Side-chain changes in a minibinder against LysB

The surface that the binder covered on LysB, an Rz-like lysis system protein from Enterobacteriaceae, was mostly helical. It ran along a stretch of leucines and charged side chains to a more hydrophobic region with exposed aromatic rings. The binder, a 70-residue miniprotein, lay against it with two helices and the adjoining loops.

Target sequence: MMVVLLSLAVAGLFLVKHENASLRASLDRANNVASGQQTTITMLQNQLHVAITRADKNELAQVALRQELENAAKREAQREKTITRLLNENEDFRRWYGAELPDAVRRLHQ

Starting binder: SPPPKLSPEVIREIRKQLEETIREILSVMKKVAESKSMPEEEKKRILRKLGRRLIDTLEFMKQLNKNEAA

In silico complex, binder last:
Amino acid sequence: MMVVLLSLAVAGLFLVKHENASLRASLDRANNVASGQQTTITMLQNQLHVAITRADKNELAQVALRQELENAAKREAQREKTITRLLNENEDFRRWYGAELPDAVRRLHQ
Amino acid sequence: SPPPKLSPEVIREIRKQLEETIREILSVMKKVAESKSMPEEEKKRILRKLGRRLIDTLEFMKQLNKNEAA
């Protein structure tokens, strides 16, 4: 009678010890997955920050190039005003020029 | 009837203005073509517009040189 009760108690202790070890292994796996997910989230946040910074740099470069184009157009317009003034100061050429080259002048003023 | 001639000083000054325009158009076309941030459809539109201006400016230069030679 006593040997049977002791054997059951020992078996019960082994079962509890085995289940505790299994639960620890399951918890360790869950913690490893959670840590991997956090590492992935951090990496994606860093990648998003880099992508936003790159997009901002690209937009600034576009704005700068568009401003340079506008400034060049203003300089071209000033040069065309100078040419027009020089042509207008020669009345005989104005009459000839209007008859022979109207399309070329019109295209320059676009 | 032959076209009236412009004075050499007027021709020289107009040519100077046209040469500056040509130089600037080419410089800006290069910058637009080399841009990595500007959308390709916008690049094509701007380069087409600048190319038309360049051709018109060169044609005016040709007519100015024709007037000088006549």

All structures and binding outcomes here came from computation, and none was measured. Each mutant was compared with the working design, the best binder up to that point, and its changes were dropped unless noted. Changes always refer to the binder.

The first mutant combined L6G, in the opening loop, with E20D, in the first helix. Leu6 had rested on the target's Asn90 and Phe93, and Glu20 on its Arg79. Predicted affinity was essentially unchanged. Asp20 still reached Arg79, and although glycine made no lasting contact, the binder's Pro3 and Val10 moved onto Phe93, perhaps compensating.

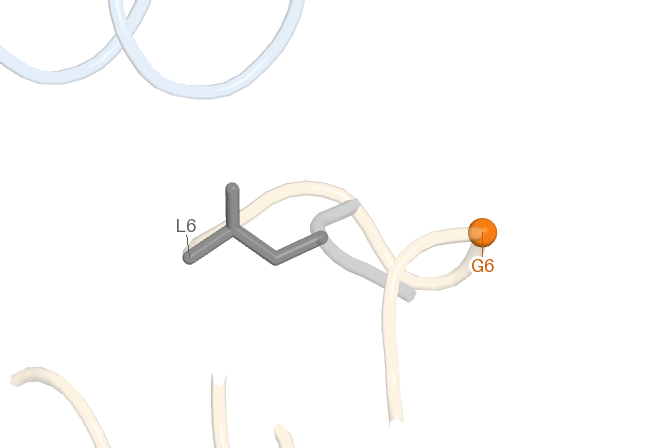
L6G, with the old binder overlaid on the new pose and no target residue near enough to draw; close-ups show old side chains in gray, new ones in orange and target residues in blue. In every panel, a dashed line is a polar contact in that particular model; the description keeps to bonds found in a majority of the models.

V32P altered a first-helix valine that lay against the target's Leu65 and Leu69, while L50V altered a second-helix leucine with no stable target contact. This mutant came out behind in the prediction. The binder sat differently and Pro32 only grazed the leucines. Proline lacks a backbone amide hydrogen and may have distorted the helix.

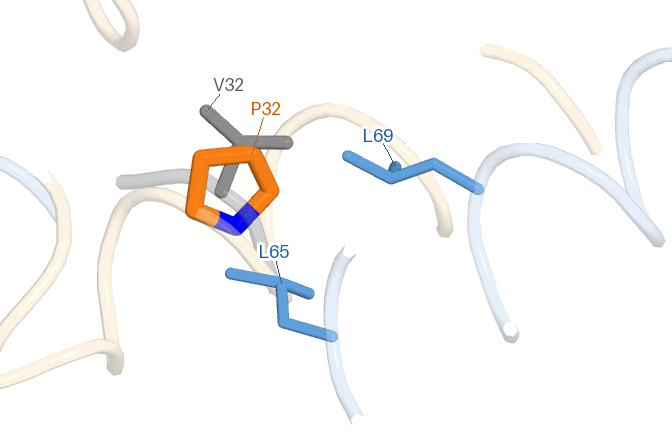
V32P by target Leu65 and Leu69, with the old binder overlaid on the new pose.

Next came P4K and Q17Y. In the loop, Pro4 had touched the target's Asp92, Phe93 and Trp96; in the first helix, Gln17 had touched its Arg79, Thr82 and Ile83. The pair was predicted to strengthen binding, and the mutant became the working design. The pose shifted, Lys4 kept only Asp92, and Tyr17 met Arg79, Glu80, Ile83 and His109. A broad ring with a polar tip plausibly suited this mixed surface, though neither change was tested alone.

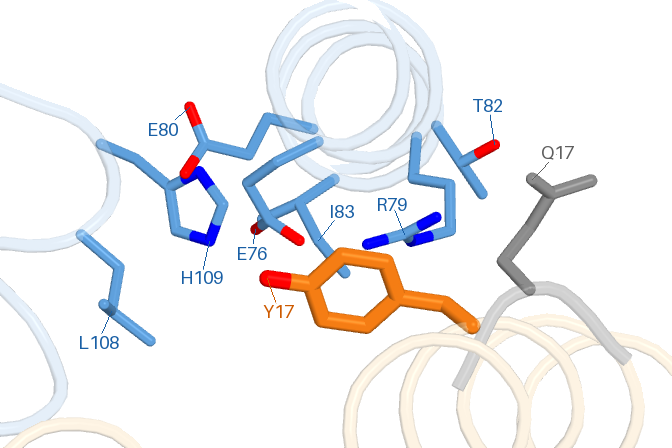
Q17Y among target Glu76, Arg79, Glu80, Ile83 and His109.

In the second helix, E59Q and F60Y replaced a glutamate beside the target's Pro102 and Val105 and a phenylalanine set among its Ile83, Trp96, Leu101 and Val105. Affinity was expected to fall sharply. The binder shifted, Gln59 lost its hold and Tyr60 no longer reached Ile83. A hydroxyl may have been costly in so hydrophobic a site.

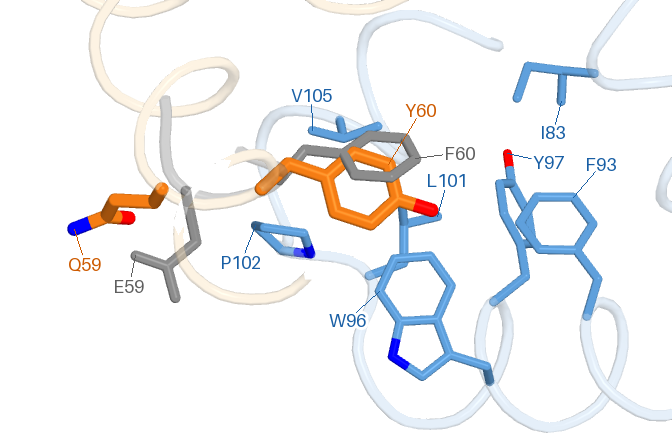
F60Y and E59Q near target Ile83, Trp96, Leu101, Pro102 and Val105.

L6V shortened the loop leucine, by then against the target's Asp92, Phe93 and Trp96, and E42K reversed a second-helix charge paired with its Arg66. The prediction put this mutant far behind, and no reliable binding pose emerged. Lysine facing arginine could have turned attraction into repulsion, but there were no contacts to confirm it.

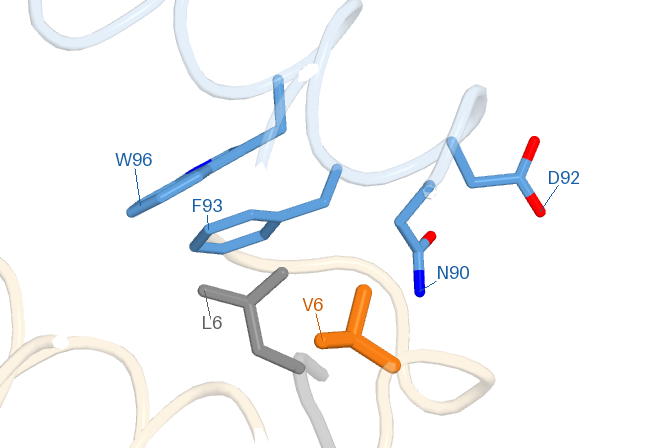
L6V with target Asn90, Asp92, Phe93 and Trp96.

Larger rings came in with I14F and Q63W. Ile14, in the first helix, had sat on the target's Leu86 and Phe93, and Gln63, in the second, on its Trp96 and Leu101. Binding was predicted to weaken greatly. The binder could not be placed with confidence, so crowding was only a possible explanation.

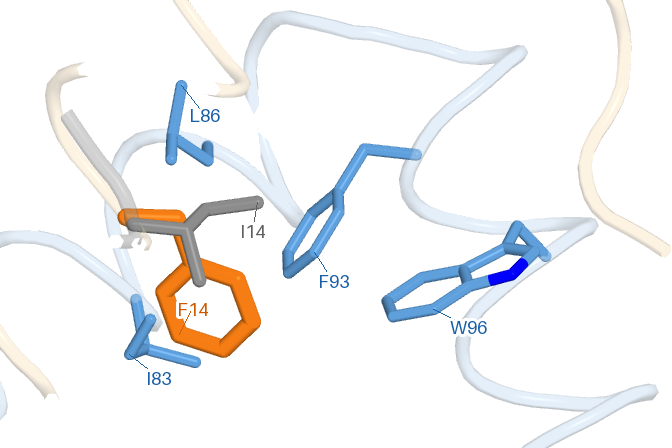
I14F, overlaid on the earlier pose, near target Ile83, Leu86, Phe93 and Trp96.

Another mutant carried E13Q and I46Y. The first helix's Glu13 had formed a salt bridge with the target's Arg85, and the second helix's Ile46 had just brushed its Leu69. A large drop in affinity was predicted. Gln13 lost the bridge, Tyr46 settled on Leu69, and the binder's Tyr17 left the target's Glu80. The bulky tyrosine may have disturbed the fit, though the contacts did not clearly explain the loss.

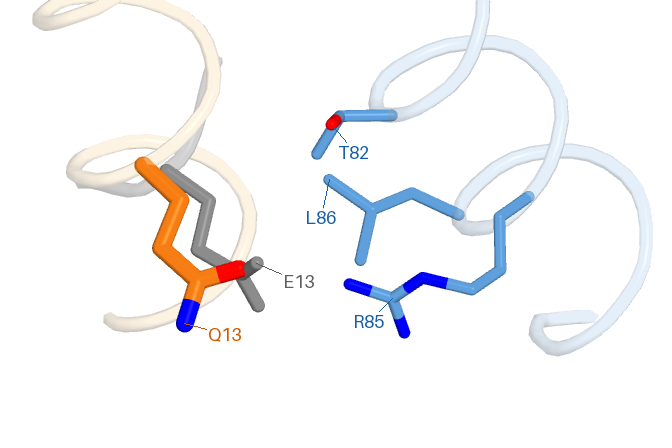
E13Q near target Thr82, Arg85 and Leu86.

I46L and Q63I revisited the isoleucine at the edge of the target's Leu69 and the glutamine on its Trp96 and Leu101. The mutant came out level in the prediction. Leu46 stayed marginal, while Ile63 kept both partners and added Pro102, suggesting that this position did not need an amide.

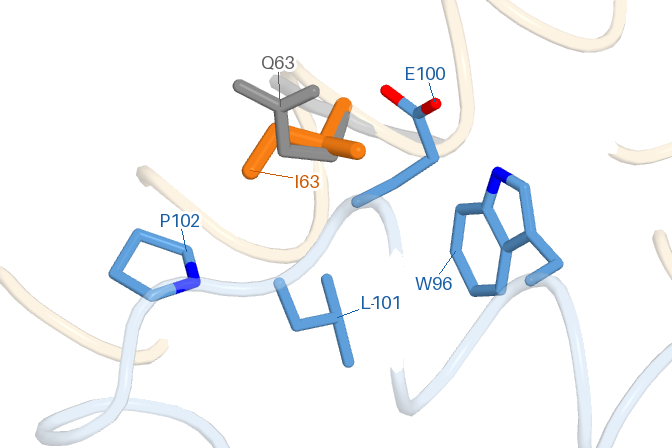
Q63I with target Trp96, Glu100, Leu101 and Pro102.

V10L lengthened a first-helix valine on the target's Leu86, and F60V removed the ring from among its Ile83, Trp96, Leu101 and Val105. Together they were expected to reduce affinity greatly. In a shifted pose, Leu10 moved to Asn90 and Phe93, and Val60 retained only Leu101. Valine was probably too small to span the site.

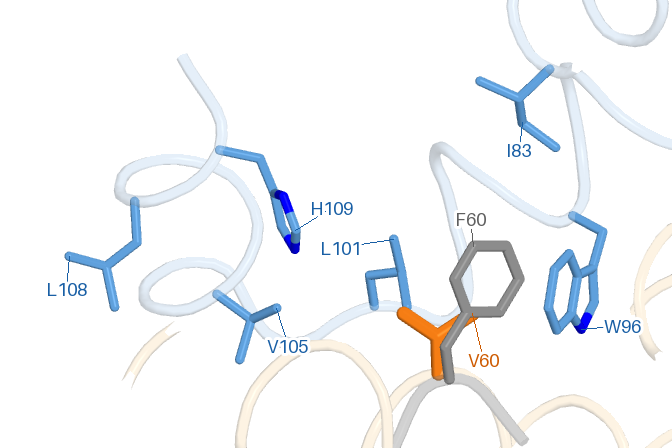
F60V among target Ile83, Trp96, Leu101 and Val105.

Y17Q restored the original glutamine where tyrosine touched the target's Arg79, Glu80, Ile83 and His109, and Q63A trimmed the side chain on its Trp96 and Leu101. Weaker binding was predicted. Gln17 reached only Thr82 and Ile83, and Ala63 only Trp96, so lost coverage at either position could have been responsible.

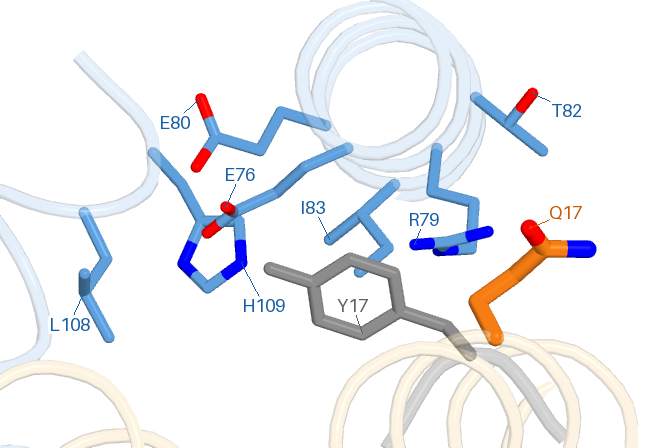
Y17Q near target Arg79, Glu80, Thr82, Ile83 and His109.

Y17L replaced the same tyrosine, alongside M38F, in the loop between the helices, where methionine lay on the target's Leu65. This pair fell behind in the prediction. Phe38 added the target's Gln62 and Arg66, but Leu17, like glutamine, missed Glu80 and His109. The shared loss suggested that tyrosine's reach mattered.

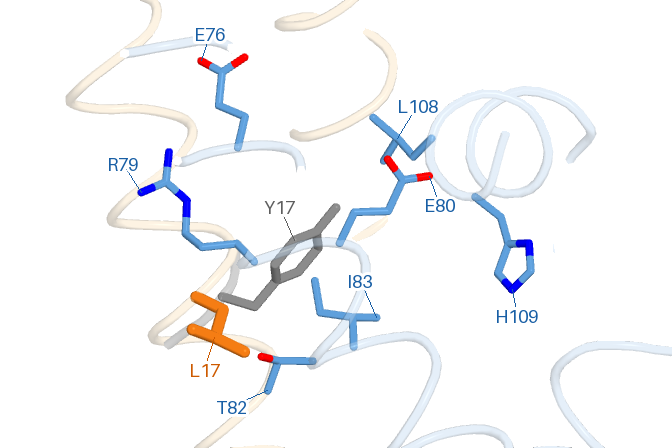
Y17L near target Arg79, Glu80, Thr82, Ile83 and His109.

E13I and K31R each altered a first-helix salt bridge, from Glu13 to the target's Arg85 and from Lys31 to its Glu68. Expected affinity hardly moved. Arg31 preserved its bridge and touched Leu65, whereas Ile13 merely skimmed Thr82 and Leu86. The Arg85 bridge thus seemed dispensable, making its loss a doubtful explanation for the E13Q and I46Y result.

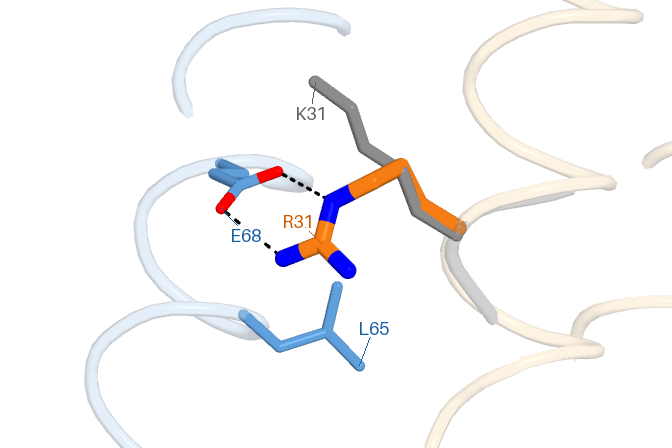
K31R with target Leu65 and Glu68.

K4N changed the loop lysine beside the target's Asp92, and D56L changed a second-helix aspartate, by then resting on its Ala104. The combination was expected to enhance affinity and became the working design. Asn4 lay on the target's Arg95 and Trp96, and Leu56 covered Ala104, Val105 and Leu108. Leucine likely suited this nonpolar patch better than a carboxylate, which is costly to strip of water, although Asn4 may also have contributed.

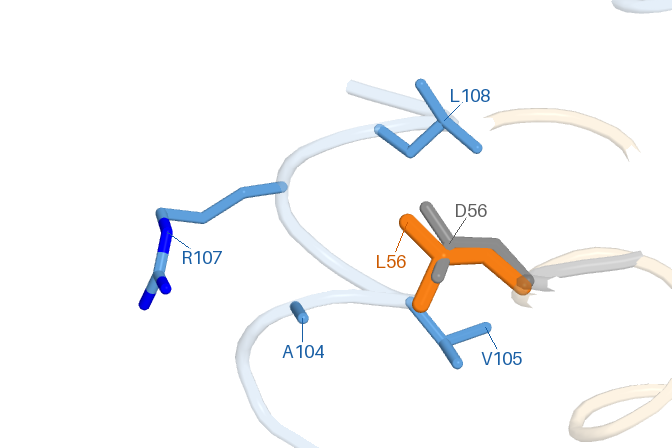
D56L with target Ala104, Val105, Arg107 and Leu108.

R53E and L64F fell in the second helix, where Arg53 touched the target's Leu108 and Leu64 its Trp96. The mutant was predicted to bind more weakly. Both new residues kept those partners, but the binder's Asn4 and Leu6 lost Trp96, perhaps displaced by the larger Phe64.

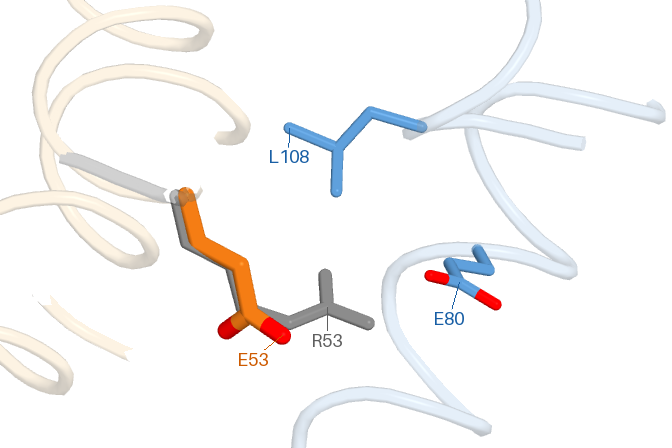
R53E near target Glu80 and Leu108.

P3S replaced a loop proline that scarcely reached the target's Asp92 and Arg95, and L56I reshaped the leucine on its Ala104, Val105 and Leu108. The prediction showed no real difference. Ser3 remained peripheral and Ile56 covered the same patch, which apparently accepted either hydrophobic shape.

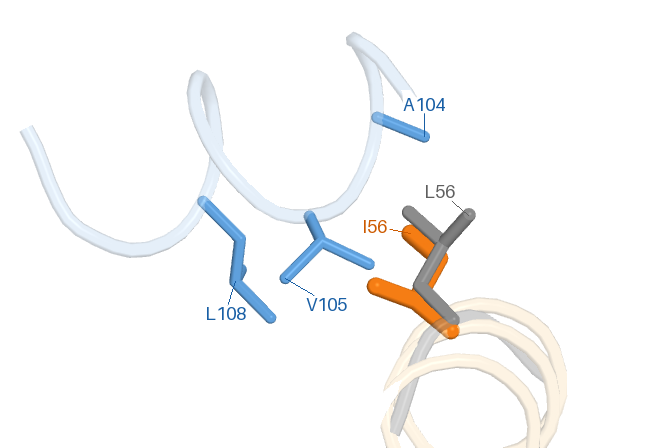
L56I with target Ala104, Val105 and Leu108.

M38R was paired with R53E, replacing the methionine on the target's Leu65 and the arginine on its Leu108. Predicted affinity declined. Arg38 kept Leu65 and hydrogen-bonded to the backbone of the target's Gln62, but the binder's Glu24 lost its bridge to Arg79. Glu53 still touched Leu108 and, in both mutants carrying it, may have been repelled by the target's nearby Glu80.

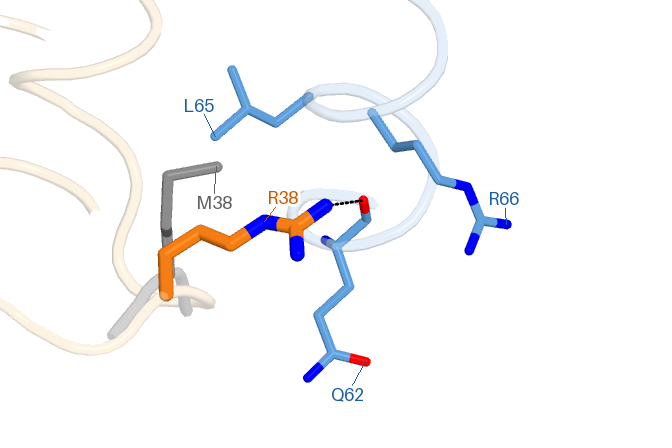
M38R near target Gln62, Leu65 and Arg66, with the old binder overlaid on the new pose.

N4Y and E24Y introduced tyrosines. Asn4 had touched the target's Arg95 and Trp96, while Glu24, in the first helix, had lain on its Ala72 and formed salt bridges with Arg75 and Arg79. The mutant came out far behind in the prediction. Tyr4 kept its partners, but the pose shifted and the binder's Tyr17 lost a hydrogen bond to the target's Glu76. Tyr24 touched the arginines without balancing their charge, a likely cost.

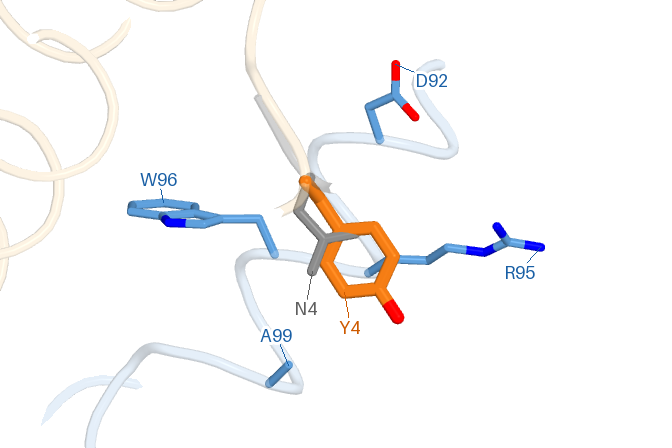
N4Y near target Asp92, Arg95, Trp96 and Ala99, with the old binder overlaid on the new pose.

E20R and S35A changed lightly engaged residues, Glu20 near the target's Arg79 and Ser35, in the connecting loop, near its Leu65. They were predicted to weaken binding severely, leaving no dependable pose. Repulsion between Arg20 and Arg79 was plausible, and would fit the earlier tolerance of aspartate, but remained a guess.

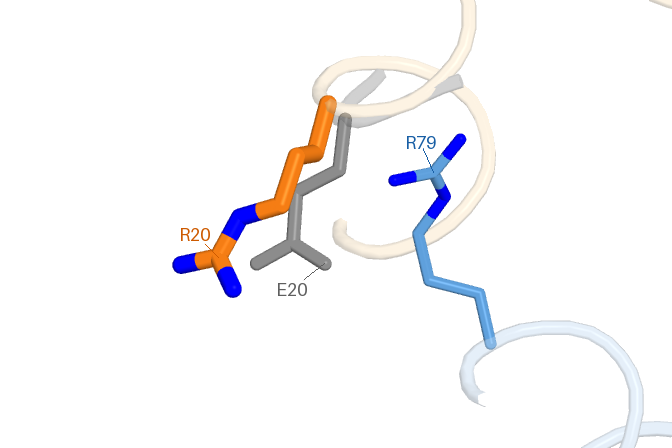
E20R, overlaid on the earlier pose, beside target Arg79.

E59Q and L64F were then combined, with Glu59 only skirting the target's Val105 and Leu64 on its Trp96. Affinity was expected to decrease. Gln59 made only faint contacts, and Phe64 again held Trp96 while the binder's Asn4 and Leu6 lost it. The repeat supported the idea that the ring crowded out the loop.

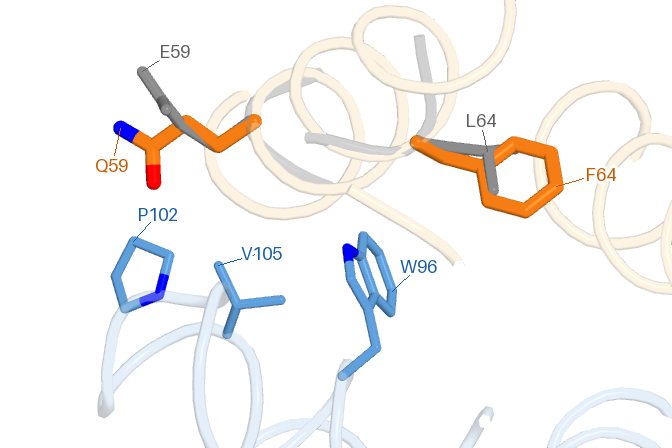
E59Q and L64F with target Trp96, Pro102 and Val105.

The best design overall differed from the start by P4N, Q17Y and D56L. It came out far ahead of the starting binder in the prediction, with a confidently modelled interface.

Final binder: SPPNKLSPEVIREIRKYLEETIREILSVMKKVAESKSMPEEEKKRILRKLGRRLILTLEFMKQLNKNEAA

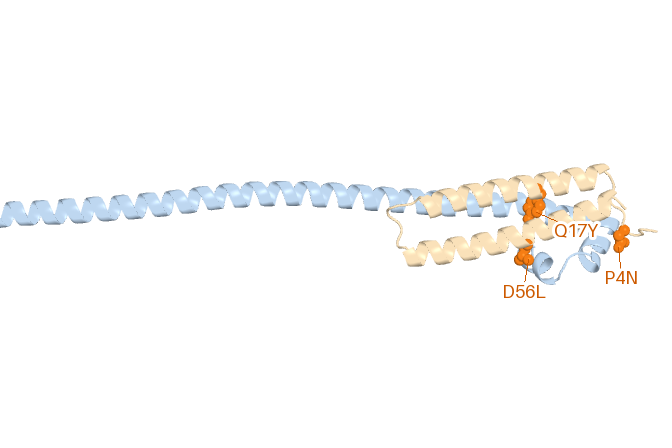
The final complex, with the target in pale blue, the binder in pale orange and side chains that differ from the start as orange spheres.

With the caution that changes always came in pairs, the predictions favored a well-fitted hydrophobic center: binder Phe60 among the target's Ile83, Trp96, Leu101 and Val105, leucine or isoleucine at 56 on its Ala104, Val105 and Leu108, and Ile14 on its Leu86 and Phe93. They favored tyrosine at 17, which in the final model hydrogen-bonded to the target's Glu76 and His109. The target's Trp96 was best shared among the binder's Asn4, Leu6, Leu64 and a medium-sized residue at 63.

Along the charged stretch, the predictions favored acidic binder residues at 20, 24 and 42, facing the target's Arg79, Arg75 and Arg66, and a basic one at 31, facing its Glu68. They argued against charge reversals at binder positions 20, 42 and 53, proline at 32, a smaller or more polar residue at 60, and bulky rings at 14, 46, 63 and 64.